Side-chain swaps in a minibinder against a DUF1883 protein

The target is a DUF1883 domain-containing protein from Pseudomonadota.

Target sequence: MKFLHTREHLEEGDVVVVQCSHQCNVRLTTDTNFSRFKQGGRHEYFGGFYKMLPARIAAPSTGYWNITIDIGGGSATITHSINIIRNS

Starting binder sequence: DEEFQRLKEILESPDYKLKRIEIVKIAPDRYRVYIEVEYKGRQYGMDMPMTREELEEVLRKAGKI

Computed backbone of the complex, before any changes:
């Protein structure tokens, strides 16, 4: 499955803001769950499917998080942006 | 297994709201299940293959059967 991915260090309460040209899945995963996502295994995430954008997902804990965007398959060209609102 | 146990704990809680459940049969006894809840102010989800028995347990806990 095709997906867009970036890995970011986030602090608890930082907000990941995702704009996307299409309704899409936006998932925030630990490294372990991102590996499982890539392998098609059981995984858990914060976020999910968004009919209305932007998606806003608060980091649940401090650490590295994987931000993924997908539309569930296909070859559609999508445009996106990811902004992180840091909690100072 | 830890993930499945965590899902069961959330579904037993009075504080969750079911936001999405999608079930795709991928083989005779294998389902890909997407379940998303709002729980303690966050949208939380799982993308999980399940057997029929596991799926029935989840549906019972979510009040769907």
């Amino acid at each position: 499955m095709k997906f867009l991915h970036t890995r970011e260090h986030l602090e608890e309460g930082d907000v990941v803001v995702v704009q996307c040209s299409h309704q899409c899945n936006v998932r925030l995963t630990t490294d372990t769950n991102f590996s499982r996502f890539k392998q098609g295994g059981r995984h858990e995430y914060f976020g999910g499917f968004y009919k209305m954008l932007p998606a806003r997902i608060a980091a649940p804990s401090t650490g590295y998080w994987n931000i993924t965007i997908d539309i569930g398959g296909g070859s559609a060209t999508i445009t996106h942006s990811i902004n992180i609102i840091r909690n100072s | 297994d830890e993930e499945f146990q965590r899902l069961k704990e959330i579904l037993e809680s009075p504080d969750y709201k079911l936001k999405r459940i999608e079930i795709v049969k991928i083989a005779p006894d294998r389902y890909r299940v997407y379940i998303e809840v709002e729980y303690k102010g966050r949208q939380y989800g799982m993308d999980m293959p399940m057997t029929r028995e596991e799926l029935e347990e989840v549906l019972r806990k979510a009040g769907k059967i």

Every structure here, and every verdict on whether a swap helps, harms or preserves binding, is computed rather than measured.

1. Does R6N/E54Y weaken or strengthen the starting binder's predicted grip? Result: It weakens it greatly. The binder's R6, in helix 1, forms a salt bridge with target E44, while its E54, in helix 2, makes no lasting contact. The variant cannot be placed reliably on the target. Losing the bridge is a plausible cause, though the swaps are not separated.

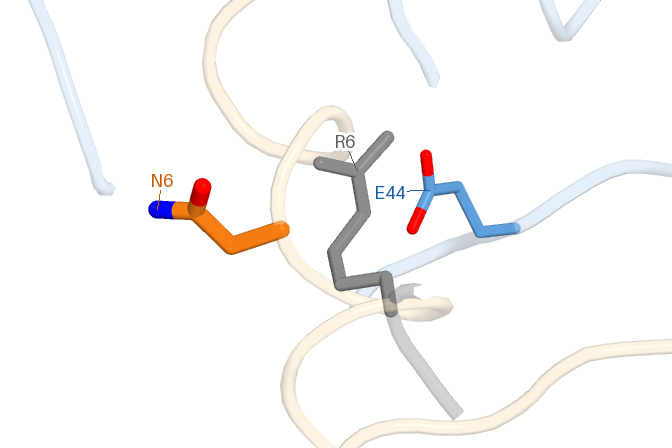
R6N overlaid on the earlier pose beside target E44, with the old side chain gray, the new one orange and target residues blue. Each close-up shows one of several predicted models, with close polar atoms joined by dashes; a bond that most other predictions lack is treated as absent in the text.

2. Does E36M improve predicted recognition of the target? Result: No, recognition worsens sharply. From strand 2, the binder's E36 rests against target Y45 and G48 and hydrogen-bonds to Y45 and the F49 backbone. Methionine has similar reach but no carboxylate to accept those bonds, which probably explains why no dependable binding arrangement emerges.

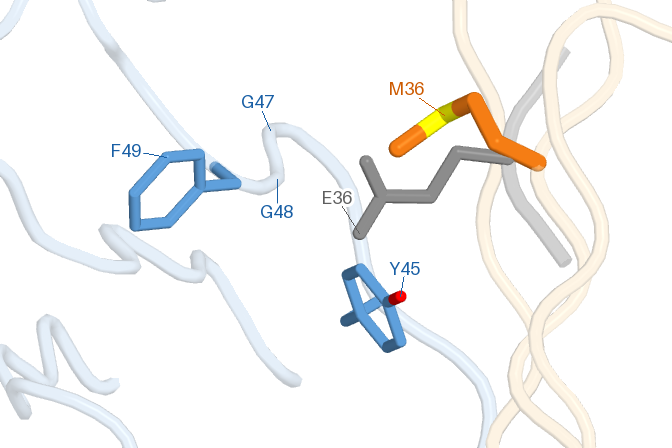
E36M with target Y45, G47, G48 and F49.

3. Would ordering E3M be expected to give us a better binder? Result: Yes, a far better one, which becomes the current lead. The binder's E3, in helix 1, pairs with target R36 but also sits against the negatively charged target E44. Methionine gives up the salt bridge and nestles against target R42, H43 and E44. Relieved repulsion and broader packing apparently outweigh that loss, and that of binder P49's contact with target R42.

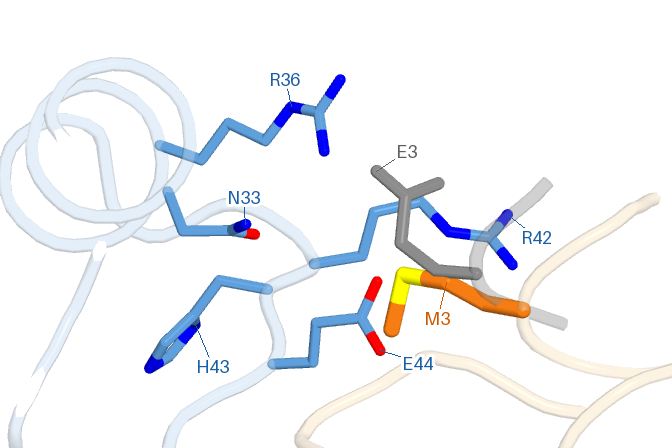
E3M with target R36, R42, H43 and E44.

4. Is M3E/E36Y/G45W predicted to improve on the current lead? Result: No, it is a long step backward, with no trustworthy pose. It undoes the helpful methionine and removes the binder's E36 carboxylate. It also adds a bulky ring at binder G45, where strand 3 bonds backbone to backbone with target Y45. Any of these could contribute.

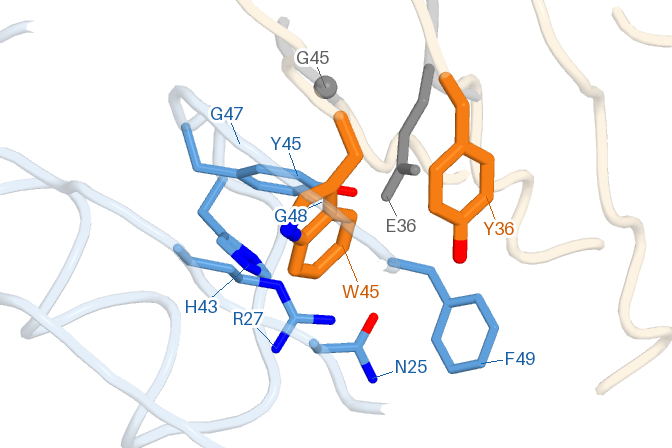
G45W and E36Y overlaid on the earlier pose near target H43, Y45 and F49.

5. Should we prioritize R6K when choosing binders to make? Result: There is no particular reason to, as predicted binding is about the same. Lysine keeps arginine's salt bridge to target E44, suggesting that positive charge matters more here than exact shape. The current lead retains R6.

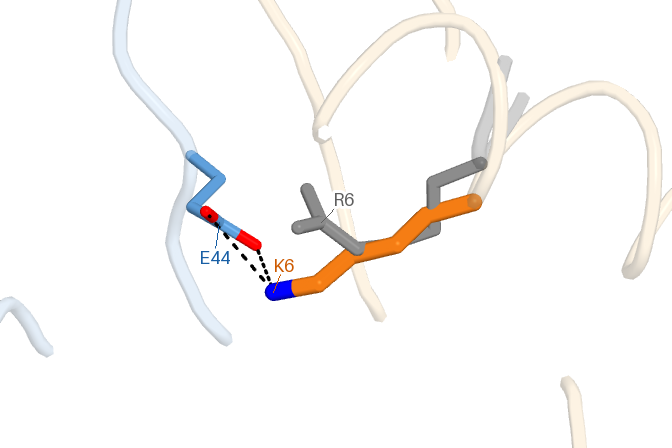
R6K beside target E44.

6. Does D1Y/Y44Q/D47T loosen or tighten the modelled grip? Result: It loosens it greatly. At the binder's N-terminus, D1 forms a salt bridge with target R42, which tyrosine only grazes. In binder strand 3, Q44 still lies against target F46, and T47 keeps the backbone bond and packing with target H43. The bridge is the clearest loss, but may not be the whole cause.

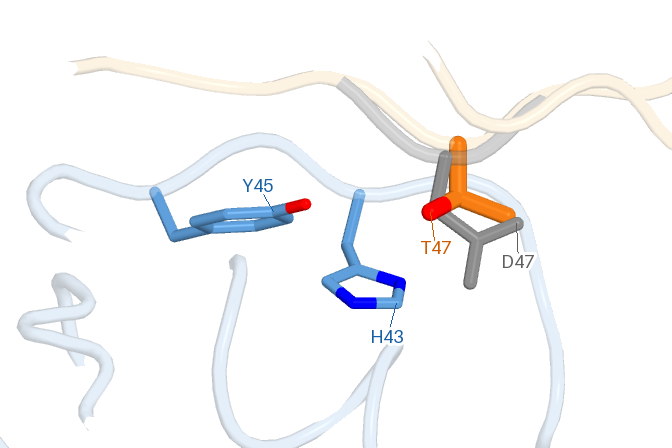
D47T with target H43 and Y45.

7. Does M3V/Y44E confer better predicted recognition? Result: No, it is much worse. The shorter valine reaches target R42 and H43 but no longer target E44. The new glutamate still meets target F46, though it may bring unwelcome charge near target E44. Contacts gained by binder E2, M46 and M48 evidently do not compensate.

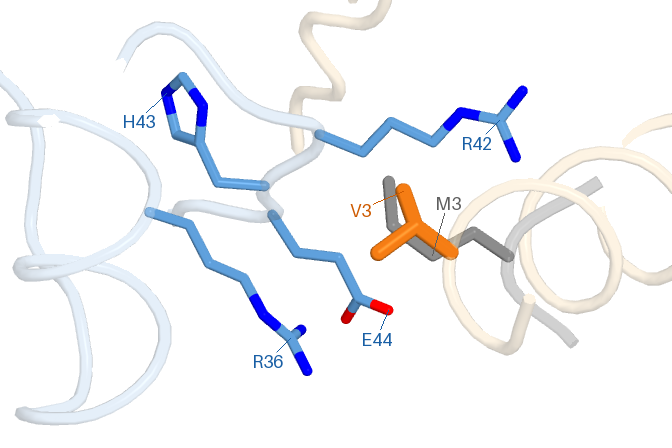
M3V with target R36, R42, H43 and E44.

8. Would R42F/D47K give us a better predicted binder than we have now? Result: Yes, and both swaps join E3M in the current lead. In binder strand 3, F42 trades arginine's hydrogen bond to the target A58 backbone for packing against target F46, A58 and P60, a nonpolar patch that should suit a ring. Binder K47 keeps the contacts with target H43 and takes over from binder R32 in bonding to the target G40 backbone. Neither swap can be credited alone.

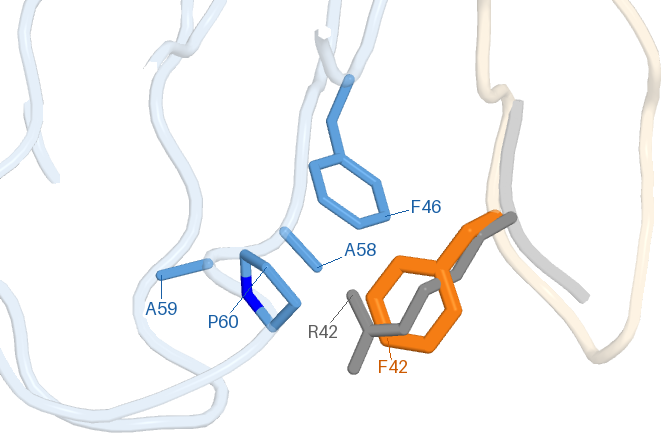
R42F with target F46, A58, A59 and P60.

9. Is Q43V/K47D a predicted improvement on the current lead? Result: No, it is a step backward. Both strand 3 positions keep their backbone pairing. However, valine loses glutamine's additional hydrogen bond and packing with target G47, and aspartate loses the bond to target G40. Side chains thus appear to matter even when the strands stay paired.

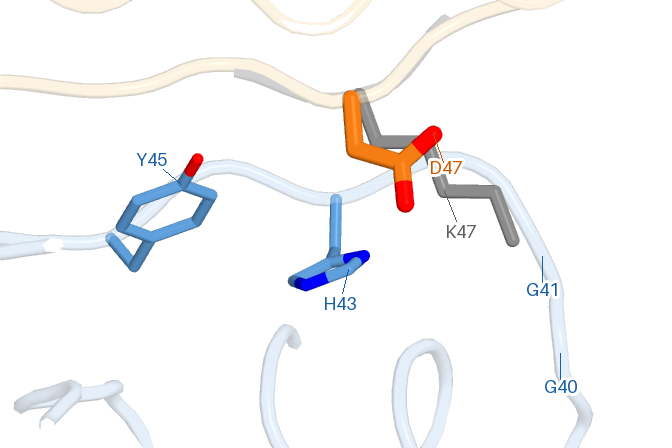
K47D with target G40, G41, H43 and Y45.

10. Should R6E/E36Y/Y44A be a priority to make? Result: No, predicted binding falls steeply, and the binder's placement becomes uncertain. R6E would face target E44 with a like charge, and E36Y removes the carboxylate that bonds to target Y45 and F49. Y44A strips away a ring that touches target E44 and F46. Their shares of the damage are unknown.

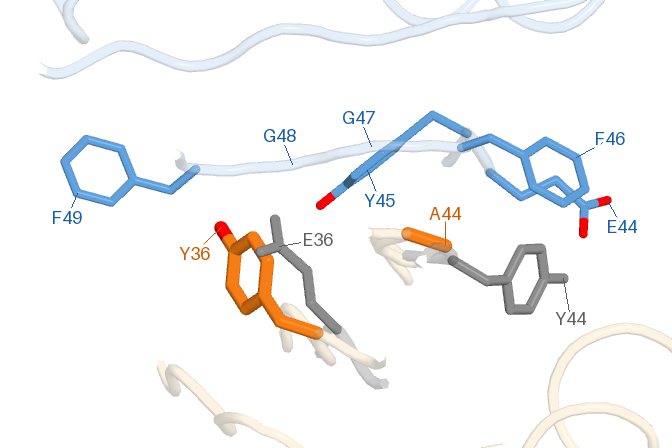
E36Y and Y44A overlaid on the earlier pose along target E44 through F49.

11. Does M3S/K47W weaken or strengthen the computed grip? Result: It weakens it severely. Serine gains a hydrogen bond to target E44 but loses touch with target H43. Tryptophan spreads over target G41, R42 and H43 but forfeits the bond to G40, and binder F42 slips off target A58. The new contacts seem to be worth less than those they replace.

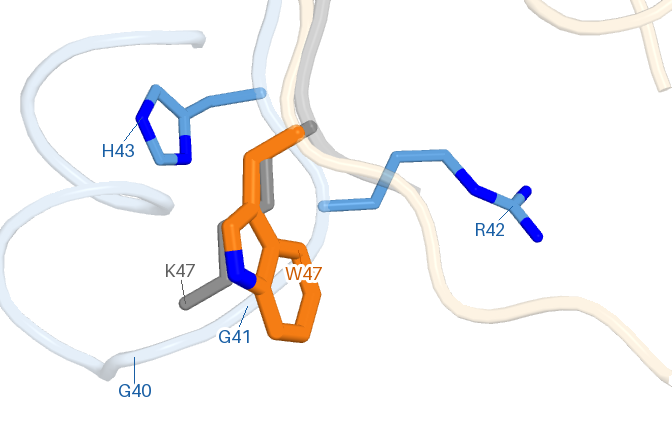
K47W with target G40, G41, R42 and H43.

12. Is recognition expected to improve with R20K/Q43F/M46R? Result: No, it worsens greatly. In the current lead, R20 of strand 1 leans on target F49, binder Q43 bonds to target G47, and binder M46 only skims the target. Phenylalanine cannot supply glutamine's side-chain hydrogen bond, but without a credible pose for this design, the contacts cannot identify the cause.

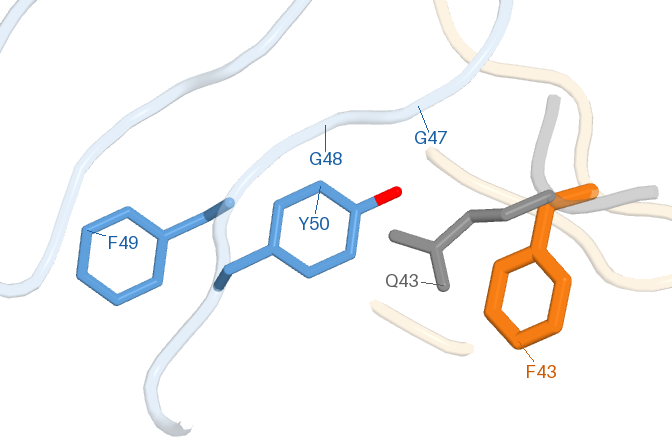
Q43F overlaid on the earlier pose near target G47, G48, F49 and Y50.

13. Would ordering D1N/K47D/P49D get us a better predicted binder? Result: No, a worse one. The salt bridge to target R42 disappears at binder position 1 and appears at position 49 in strand 3. Likewise, the bond to target G40 passes from binder K47 back to R32. These exchanges look even, so the contacts do not readily explain the decline.

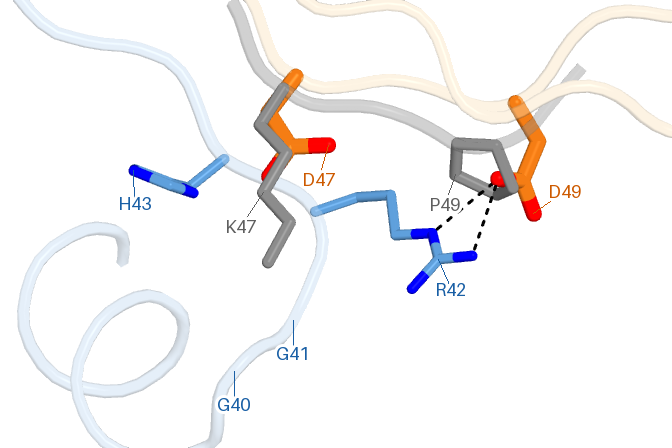
K47D and P49D with target G40, G41, R42 and H43.

14. Is M3Y/F42I/G45V predicted to surpass the current lead? Result: No, it falls far behind, and no convincing complex is found. Binder M3 and F42 each fit a patch of the target, and both change shape here. Valine may also crowd the backbone pairing with target Y45, though that remains a guess.

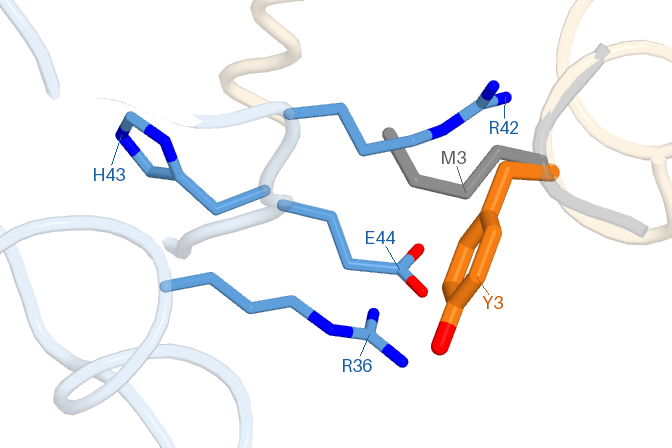
M3Y overlaid on the earlier pose near target R36, R42, H43 and E44.

15. Does M3Q/R6F deserve priority? Result: No, expected binding drops sharply. Glutamine puts a polar amide where methionine lies against target R42, H43 and E44, and phenylalanine cannot form the salt bridge to target E44. Helix 1 may lose its hold, but the pose is too uncertain to show this.

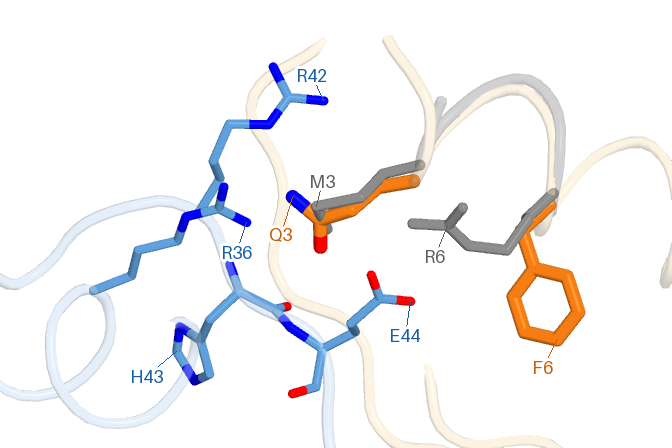
M3Q and R6F overlaid on the earlier pose near target R42, H43 and E44.

16. Does R6M/E36L/F42W tighten or loosen the predicted grip? Result: It loosens it greatly, leaving no well-defined pose. Nonpolar side chains replace both the charge that pairs with target E44 and the carboxylate that bonds to target Y45 and F49. Since replacing binder E36 alone is so costly in design 2, we learn little about tryptophan's fit at position 42.

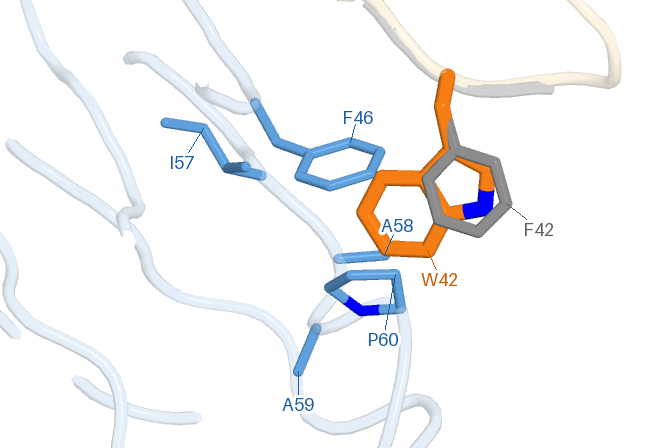
F42W overlaid on the earlier pose near target F46, A58 and P60.

17. Does K47A/P49T improve modelled recognition? Result: No, it is essentially unaffected, and the current lead stays. Alanine keeps the backbone bond and packing with target H43, while binder R32 picks up the bond to target G40. Threonine makes no lasting contact where proline only brushes target R42. Lysine's own hydrogen bond therefore looks dispensable here.

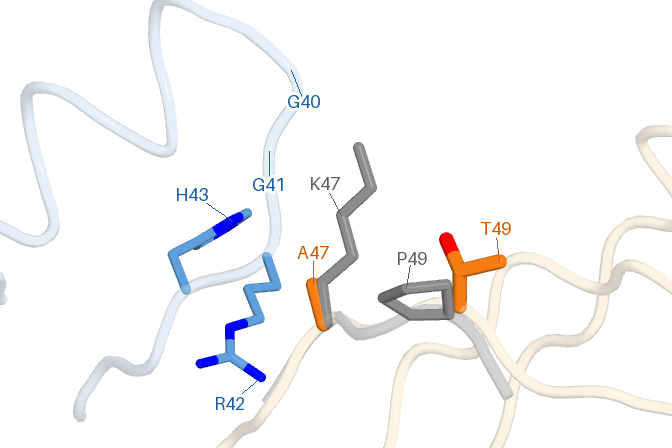
K47A and P49T with target G40, G41, R42 and H43.

18. Would Y44R/M46V/P49R be expected to give us a better binder? Result: Yes, and all three strand 3 swaps enter the current lead. Binder R44 stays against target F46 but drops tyrosine's hydrogen bond and packing with target E44. Valine now settles against that glutamate, while binder R49 just grazes target G40. Closer packing or added positive charge near target E44 could help, but no swap is tested alone.

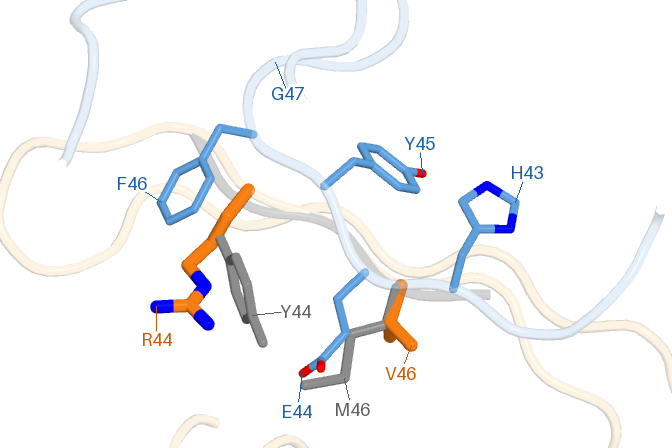
Y44R and M46V along target H43 through G47.

19. Is M3Y/G45M/K47N predicted to be an advance on the current lead? Result: No, it is a large step backward. The swaps alter the binder's M3 packing and two positions that pair with the backbone of target Y45 and H43. No reliable pose results, as in the other designs that replace binder G45, which suggests, without proving, that there is little room there.

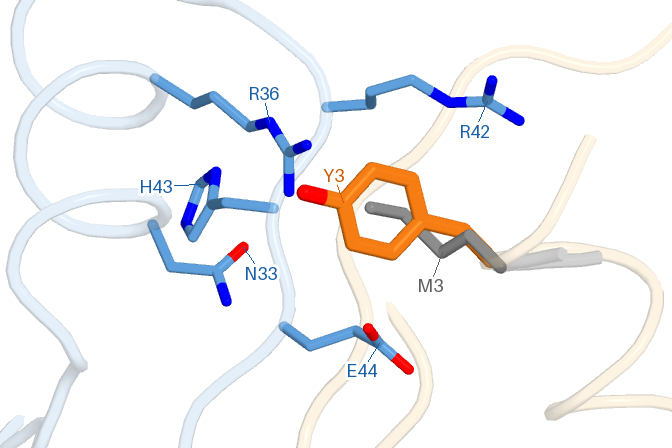
M3Y overlaid on the earlier pose near target N33, R36, R42, H43 and E44.

The best overall is design 18, which carries E3M/R42F/Y44R/M46V/D47K/P49R and is predicted to bind far better than the start, with a confidently modelled interface.

Final sequence: DEMFQRLKEILESPDYKLKRIEIVKIAPDRYRVYIEVEYKGFQRGVKMRMTREELEEVLRKAGKI

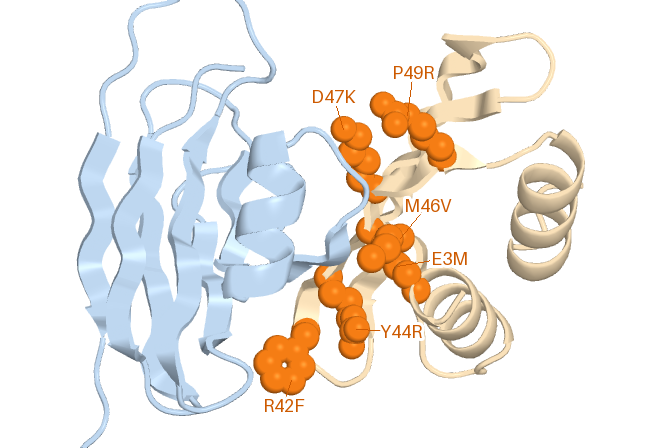
The whole final complex, with the target pale blue, the binder pale orange and side chains that differ from the start as orange spheres.

What, then, does this target want? The predictions favor a binder strand whose positions 43, 45 and 47 pair with the backbone of target G47, Y45 and H43. Around it, single swaps support glutamate at binder position 36 for hydrogen bonds to target Y45 and F49, and methionine at 3 for packing against target R42, H43 and E44. Either arginine or lysine serves at binder position 6, opposite target E44.

With less certainty, because the swaps come in groups, the predictions favor a binder with phenylalanine at 42 on the target's nonpolar patch, glutamine at 43, glycine at 45, and arginine at 44 together with valine at 46. They also favor keeping binder D1 opposite target R42, and they tolerate lysine or alanine at binder position 47.

The predictions argue most clearly against losing the binder's E36 carboxylate or putting glutamate at position 3, beside target E44. Designs that remove the positive charge at binder position 6, enlarge G45 or return aspartate to 47 also consistently fare worse, though always in company with other swaps.